Nanobody mutations against a bacterial stress-response A/B barrel domain-containing protein

The target, a stress-response A/B barrel domain-containing protein: MLGHYVFFSLHDATPTAIKALIASAEALLAPQEGIVFFGIGPRTEDLNRAVNDTQFDVGLQIVFSDRTAHDRYQEVPDHLKFIEQNKENWSKIRVFDVDLPDHHLPSSKA

The starting nanobody, numbered sequentially rather than by an antibody scheme: EVQLVESGGGLVQAGGSLRLSCVASGITLEGRWNAWYRQPPGNERDWVATIVGRALHYADSVKGRFTVSRDNAKNTLYLQMNSLEPEDTATYYCWDLEDLIWGQGTLVTVSS

Backbone model:
């Protein structure tokens, strides 16, 4: 499996703007083929120890079944549409990709 | 230090062709989500074409006439524009998703 994590910093970080980004991702990204886990939400504001990176507003978490599913997700028209709907409010994005063994998911079969 | 620099714009007659180039420095374009946009005079910036992995995407208004490509050895994004129309007159920009960076633009003017 491949873990794909995106942290968005927004020009407009109001609750309304955050909800709009989340709704866009749920409509356009969550339905994509080969996603084992999908999660998106606002930063947890009261988890702010020194080791917590707080320089983002919204976190996106996707686990893909394999690299092929990740590459296809990047290439589909709905991914482009998601970018087009939201990019003007992004001040920064940070992307982290990690290799995950299948046995880390309780309901997953290898 | 990260820069995208467009070139190849100019004046061309309707039905003609141009090839735009976007040279990157400070980043490597290979594998990245890159796009061309255009801004017609007095209008907003419109999406034209995207290259990511093996996928090429085009706006309906340019399908069949424009081709986006990337030469990884030269770290350069291209837009081949054929069968140009006066409505294609715009400043053309390249864009990189990962660094959220624009080039300076190159002007294309299509005369009738």
């Amino acid at each position: 499996m491949l873990g794909h994590y995106v942290f968005f910093s927004l020009h407009d970080a109001t609750p309304t703007a955050i909800k709009a980004l989340i709704a866009s991702a749920e409509a356009l990204l969550a339905p994509q083929e080969g996603i084992v886990f999908f999660g998106i939400g606002p930063r947890t504001e009261d988890l702010n120890r020194a080791v917590n990176d707080t320089q983002f507003d919204v976190g996106l978490q996707i686990v893909f079944s394999d690299r092929t599913a990740h590459d296809r997700y990047q290439e589909v028209p709905d991914h482009l549409k998601f970018i087009e709907q939201n990019k003007e409010n992004w001040s920064k994005i940070r992307v982290f990709d990690v290799d995950l063994p299948d046995h880390h998911l309780p309901s997953s079969k290898a | 230090e990260v820069q995208l620099v467009e070139s190849g714009g100019g004046l061309v007659q309707a039905g003609g062709s141009l090839r735009l180039s976007c040279v990157a420095s400070g980043i490597t374009l290979e594998g990245r989500w890159n796009a061309w946009y255009r801004q017609p005079p007095g209008n907003e910036r419109d999406w034209v074409a995207t290259i990511v992995g093996r996928a090429l995407h085009y706006a309906d208004s340019v399908k069949g006439r424009f081709t986006v490509s990337r030469d990884n050895a030269k770290n350069t994004l291209y837009l081949q524009m054929n069968s140009l129309e006066p409505e294609d007159t715009a400043t053309y920009y390249c864009w990189d998703l990962e660094d959220l960076i624009w080039g300076q633009g190159t002007l294309v003017t299509v005369s009738s």

All structures and binding effects here are model predictions, and experiments might show something different.

1. Q: Is the G53S mutant a weaker or stronger partner for the target? A: Weaker, by prediction. G53, in the binder's CDR2, only grazes the target's E75, and with serine the model cannot place the binder reliably. So slight a contact does not explain the loss.

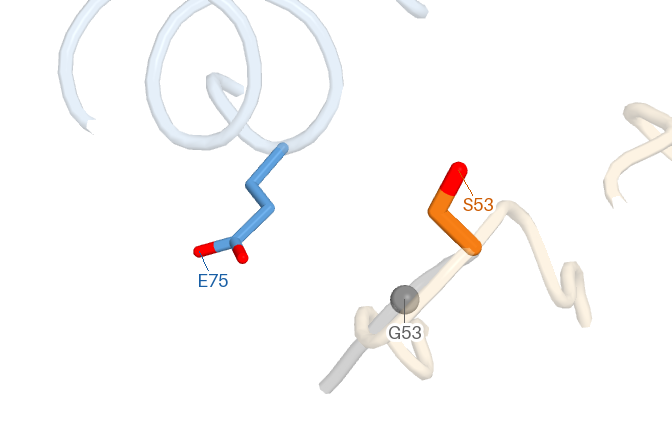
G53S beside the target's E75, with the old side chain in gray, the new one in orange and the target in blue. Here and below, any dashes link polar atoms that lie close in one sampled model; the discussion ignores those that don't recur across predictions.

2. Q: What does L97R do to affinity? A: Predicted affinity falls sharply. L97, in CDR3, rests against the target's I83, W90 and I93, and the mutant has no dependable pose. A charged arginine probably suits this hydrophobic patch poorly.

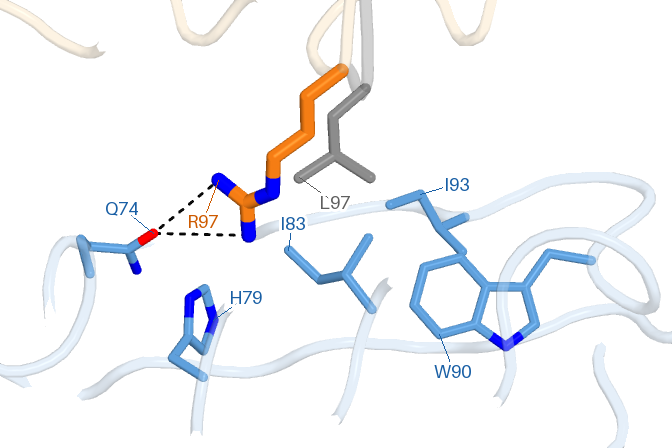
L97R with target residues Q74, H79, I83, W90 and I93.

3. Q: If E98P were made, would binding suffer? A: No, it is expected to improve. In CDR3, E98 hardly reaches I93 on a target strand, whereas proline packs against it, although the binder's L97 loses its own contact there. A nonpolar ring may suit isoleucine better than a carboxylate does, and may also stiffen the loop. E98P joins the parent sequence.

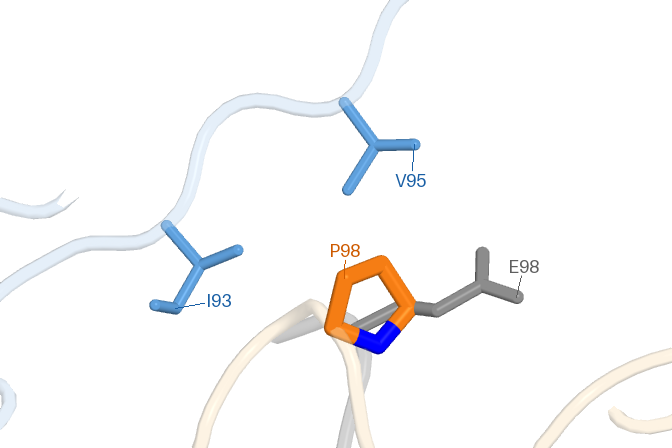
E98P with the target's I93 and V95.

4. Q: Does T50N+V52Y+L100H make a weaker or stronger partner? A: Far weaker, the model suggests. In the parent's CDR2, T50 brushes the target's L80 and V52 lies against Q74 and E75, while L100 in CDR3 covers target residues W90 to I93. No reliable complex emerges for the mutant. Added bulk at 52 or polarity at 100 could be responsible, but the mutations cannot be separated.

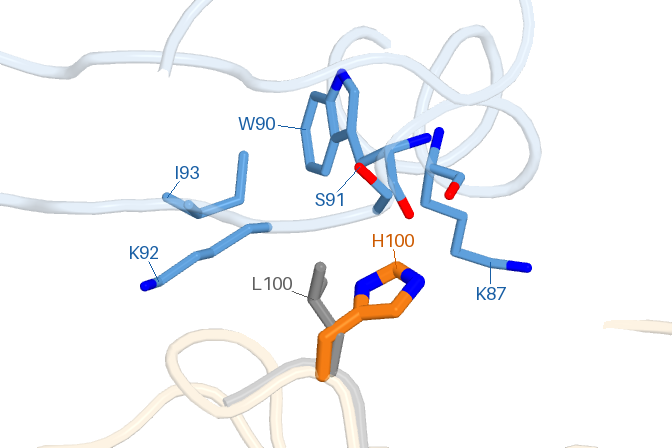
L100H, laid onto the parent's pose, with the target's K87, W90, S91, K92 and I93.

5. Q: How does W33L+V52G+G53P affect affinity? A: Computed affinity drops steeply. W33, in CDR1, sits on the target's helical L80 and I83, while binder residues 52 and 53 lie by E75. The mutant's placement is uncertain. Two side chains shrink and proline constrains CDR2, and any of these changes might unseat the binder.

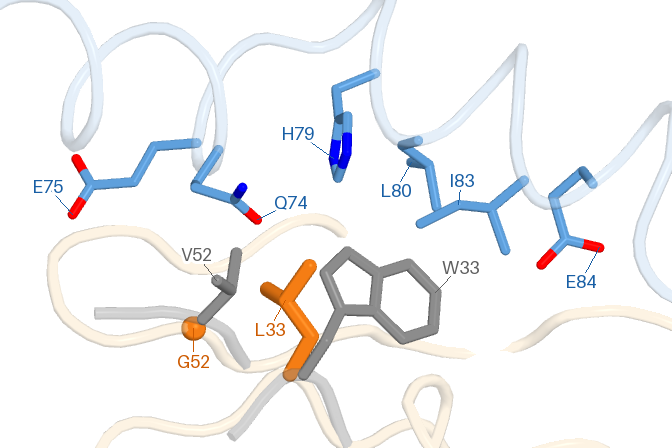
W33L and V52G, laid onto the parent's pose, with the target's Q74, E75, H79, L80, I83 and E84.

6. Q: Would binding suffer with W33F+P98T+L100G? A: Yes, badly, according to the prediction. The parent uses W33 against the target's L80 and I83, P98 against I93, and L100 against W90 to I93. The mutant finds no convincing pose. Stripping away the leucine side chain is a plausible cause, though it is not tested alone.

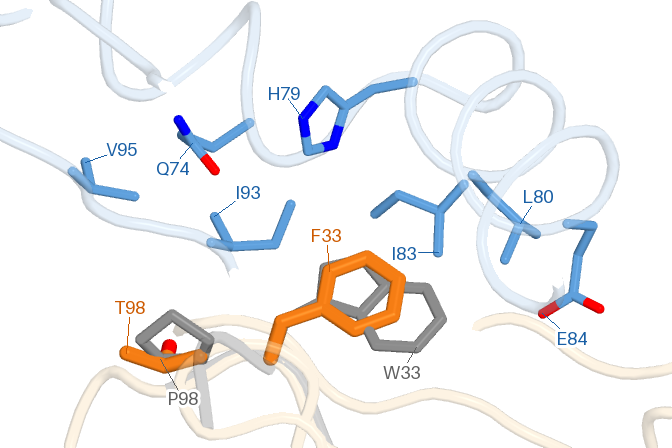
W33F and P98T, laid onto the parent's pose, with the target's Q74, H79, L80, I83, E84, I93 and V95.

7. Q: Is G53K+A55G+L97W a weaker or stronger partner? A: Much weaker, as modelled. In the parent, G53 skims the target's E75, A55 in CDR2 leans on it, and L97 meets I83 and W90. A lysine near a glutamate might look attractive, yet the mutant has no trustworthy pose, and no single mutation can be blamed.

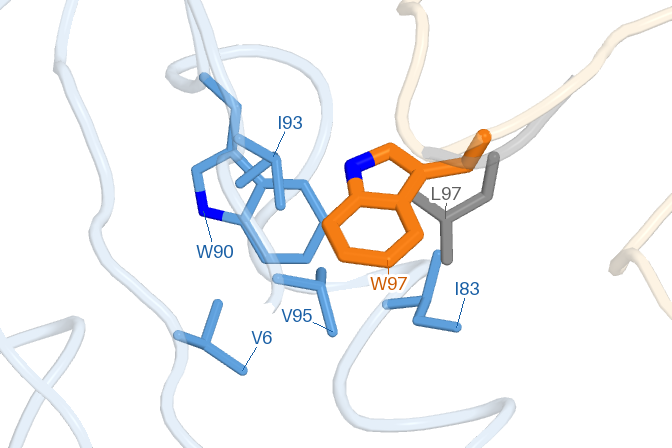
L97W, laid onto the parent's pose, with the target's V6, I83, W90, I93 and V95.

8. Q: What is the effect of R54H on affinity? A: None is discernible in the prediction. Arginine and histidine at this CDR2 position both hydrogen-bond to the target's E75 through their backbone, which probably explains why the side chain can be swapped. The parent sequence keeps R54.

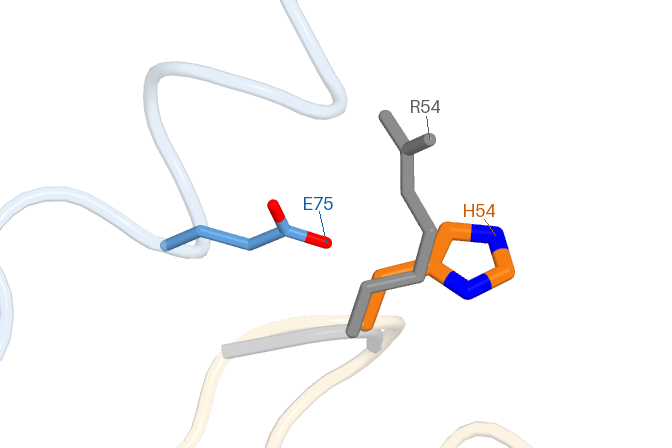
R54H with the target's E75.

9. Q: If L100I were made, would binding suffer? A: Yes, a large loss is predicted. The binder's L100 lies along the target's W90, S91, K92 and I93, but isoleucine leaves the model unsure where the binder sits. Both residues are hydrophobic and of equal size, so shape may be what matters, since isoleucine branches closer to the backbone.

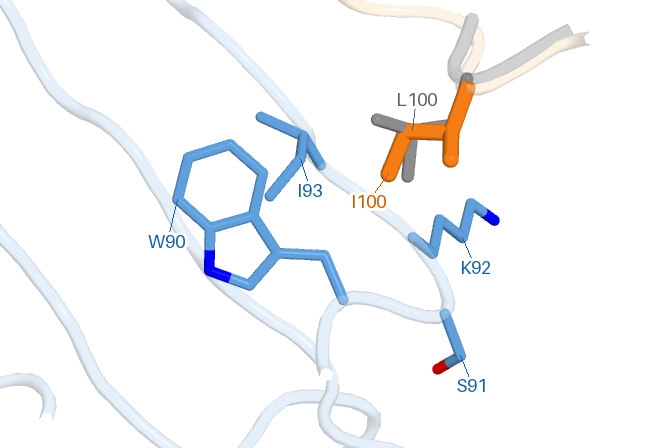
L100I with the target's W90, S91, K92 and I93.

10. Q: Is W33Y+N34T+G53L a weaker or stronger partner? A: Far stronger, by prediction. Tyrosine keeps the tryptophan's packing on the target's L80 and I83, and CDR1 position 34 makes no lasting target contact before or after. Where glycine only grazed E75, L53 now lies against the target helix at D71, Q74 and E75, presumably using the carbon portions of those polar side chains. That added surface is a plausible source of the gain, but no mutation is isolated. All three enter the parent sequence.

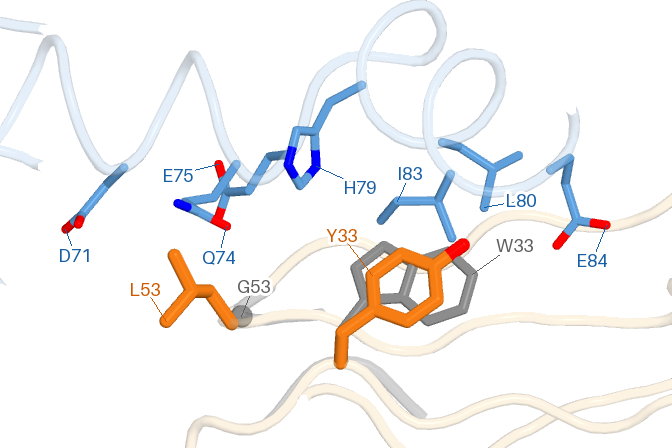
W33Y and G53L with the target's D71, Q74, E75, H79, L80, I83 and E84.

11. Q: How does A55G change affinity? A: Modelled affinity decreases greatly. The binder trades alanine's packing on the target's E75 for a backbone hydrogen bond to it, and its V52 and H57 also come to rest on E75. However, T50 leaves the target's L80, L53 leaves E75, and H57 leaves P77. The methyl group may hold CDR2 in a better arrangement, and an extra hydrogen bond does not seem to compensate.

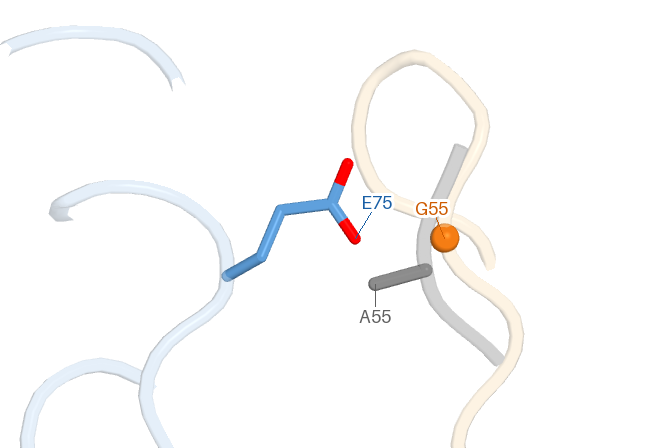
A55G with the target's E75.

12. Q: Would A55Y hurt binding? A: Yes, severely, the model says. The binder's A55 fits against the target's E75, whereas tyrosine yields no settled pose. Since glycine also fares badly, this position seems to want a side chain that is present but small.

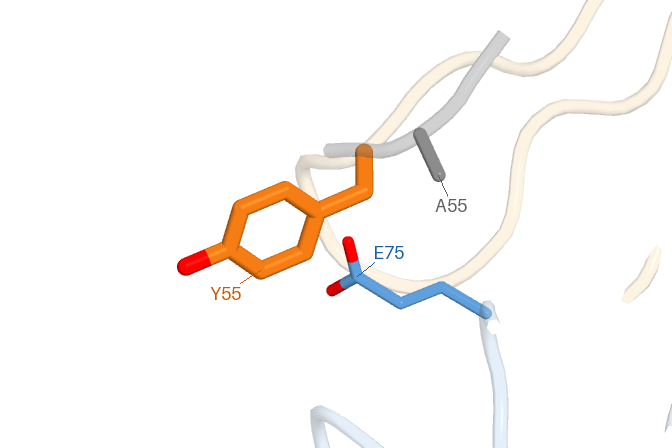
A55Y with the target's E75.

13. Q: Does Y33N make a weaker or stronger partner? A: A much weaker one is predicted. The binder's Y33 covers the target's L80 and I83, and with asparagine the complex cannot be modelled reliably. A short polar amide is probably a poor substitute for an aromatic ring on these hydrophobic residues.

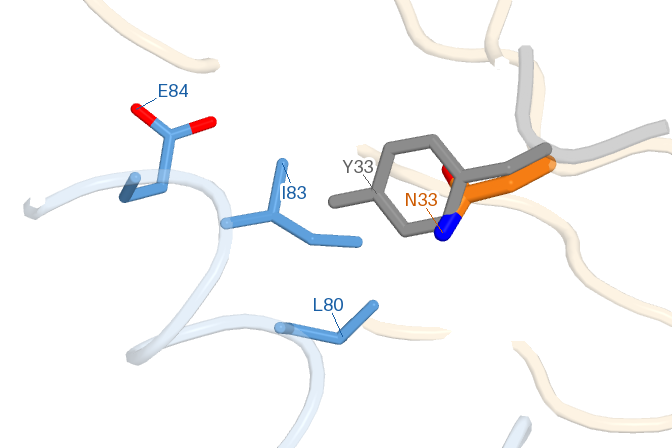
Y33N with the target's L80, I83 and E84.

14. Q: What happens to affinity with Y33V+T50A+A55P? A: It is expected to fall a long way. In the parent, Y33 and T50 both meet the target's L80, Y33 also meets I83, and A55 rests on E75. The mutant's pose is unresolved. Less coverage of L80 or a proline in CDR2 could each be costly, and this mutant cannot tell them apart.

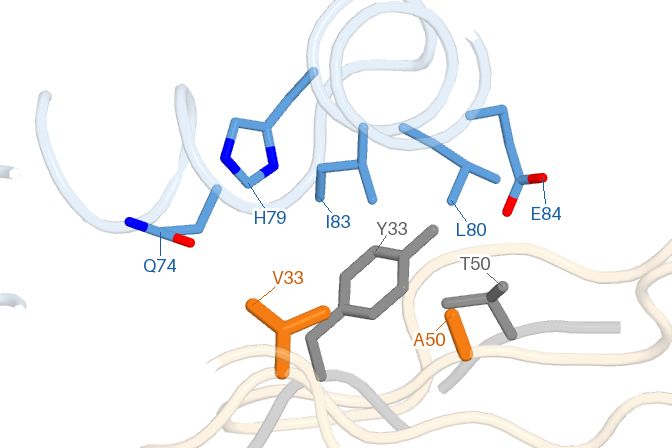
Y33V and T50A with the target's Q74, H79, L80, I83 and E84.

15. Q: If L97Y were made, would binding suffer? A: No, predicted binding improves. Tyrosine keeps leucine's contacts with the target's I83 and W90 and also reaches I93. The binder's P98 gains the target's V95, while L100 lets go of S91. An uncharged ring seems to fill this patch more fully than leucine, without the charge that arginine brought. L97Y is carried into the parent sequence.

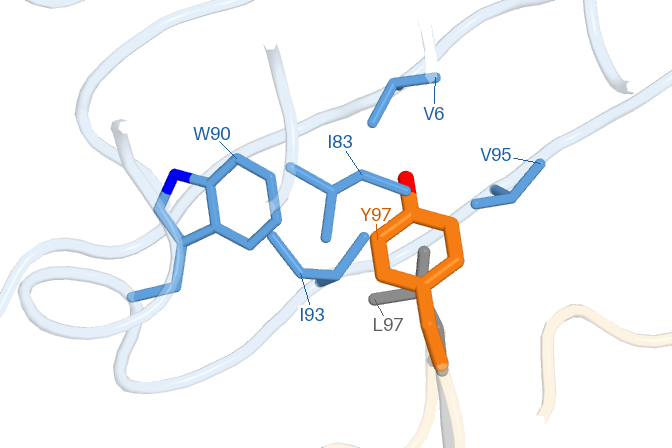
L97Y with the target's V6, I83, W90, I93 and V95.

16. Q: Is Y33H+L53M+L100F a weaker or stronger partner? A: Far weaker, as computed. The parent sets Y33 on the target's L80 and I83, L53 on D71, Q74 and E75, and L100 on W90, K92 and I93. Each replacement looks fairly conservative, yet no credible pose results. A need for leucine's shape at 100 would fit, though the other mutations may contribute.

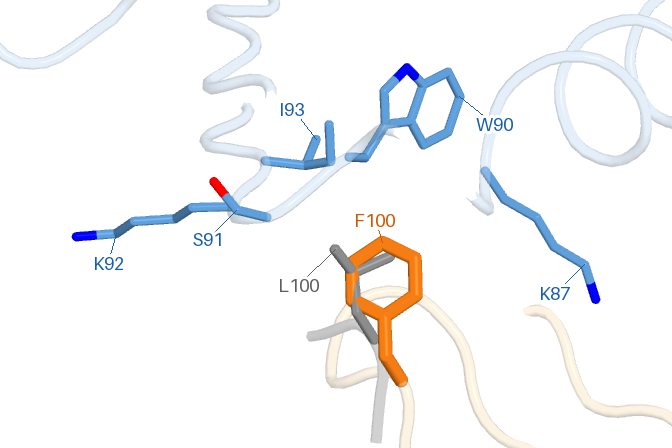
L100F with the target's K87, W90, S91, K92 and I93.

17. Q: What does L53H+H57M+Y97L do to affinity? A: Predicted affinity decreases sharply. H53 still packs on the target's D71 and E75, and hydrogen-bonds to Q74. In CDR2, H57 had hydrogen-bonded to the E75 backbone and packed on the target's P77 and L80, but methionine merely brushes E75. Leucine at 97 gives up the target's I93. The binder's V52 gains E75, while Y33 and T50 lose L80, and R54 loses its hydrogen bond. Removing H57 may loosen this whole region, but the reversion at 97 probably costs something too.

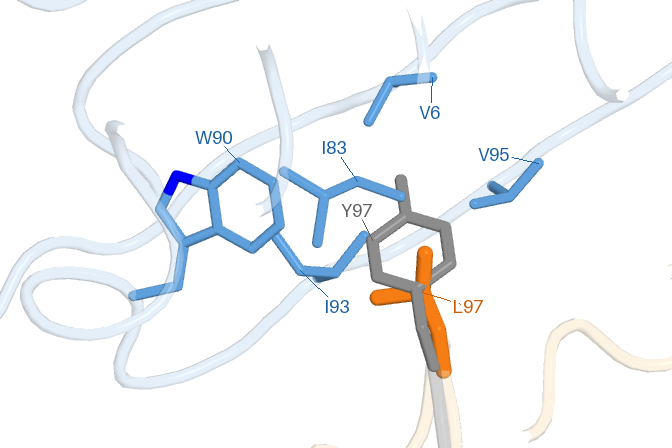
Y97L with the target's V6, I83, W90, I93 and V95.

The best design overall is mutant 15, carrying W33Y+N34T+G53L+L97Y+E98P. It has a confidently modelled interface and is predicted to bind far better than the starting nanobody.

Its sequence: EVQLVESGGGLVQAGGSLRLSCVASGITLEGRYTAWYRQPPGNERDWVATIVLRALHYADSVKGRFTVSRDNAKNTLYLQMNSLEPEDTATYYCWDYPDLIWGQGTLVTVSS

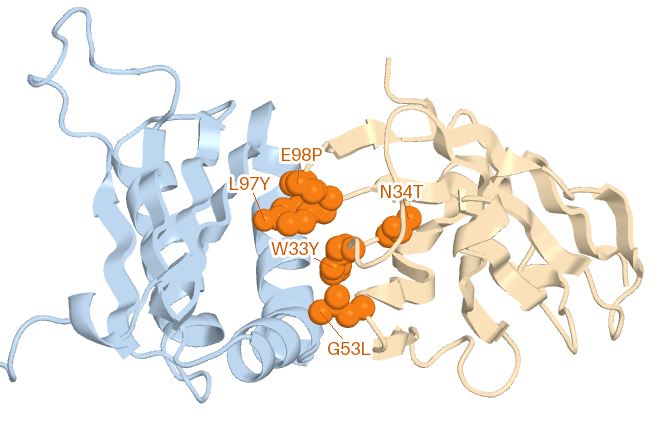
The final complex, with the target in pale blue, the binder in pale orange and the side chains that differ from the start as orange spheres.

What, then, does this target want from a binder? The predictions favor aromatic cover for its hydrophobic residues: tyrosine or tryptophan at binder position 33 over L80 and I83, and tyrosine at 97 across I83, W90 and I93. Along the target's strand, they favor proline at 98 against I93 and V95, and leucine specifically at 100 against W90, K92 and I93.

Around the target's D71, Q74 and E75, the favored CDR2 has leucine at 53, alanine at 55 and histidine at 57, although the evidence for 53 and 57 comes from combined mutations. Position 54 bonds through its backbone and accepts arginine or histidine. The binder's Y37 hydrogen-bonds to the target's E84, W47 packs on L80 and E84, and W95 on I83 and K87, but these are never varied, so their preferences are unknown.

The predictions argue against arginine at binder position 97, asparagine at 33, serine at 53, either glycine or a bulky ring at 55, and even so modest a swap as isoleucine at 100.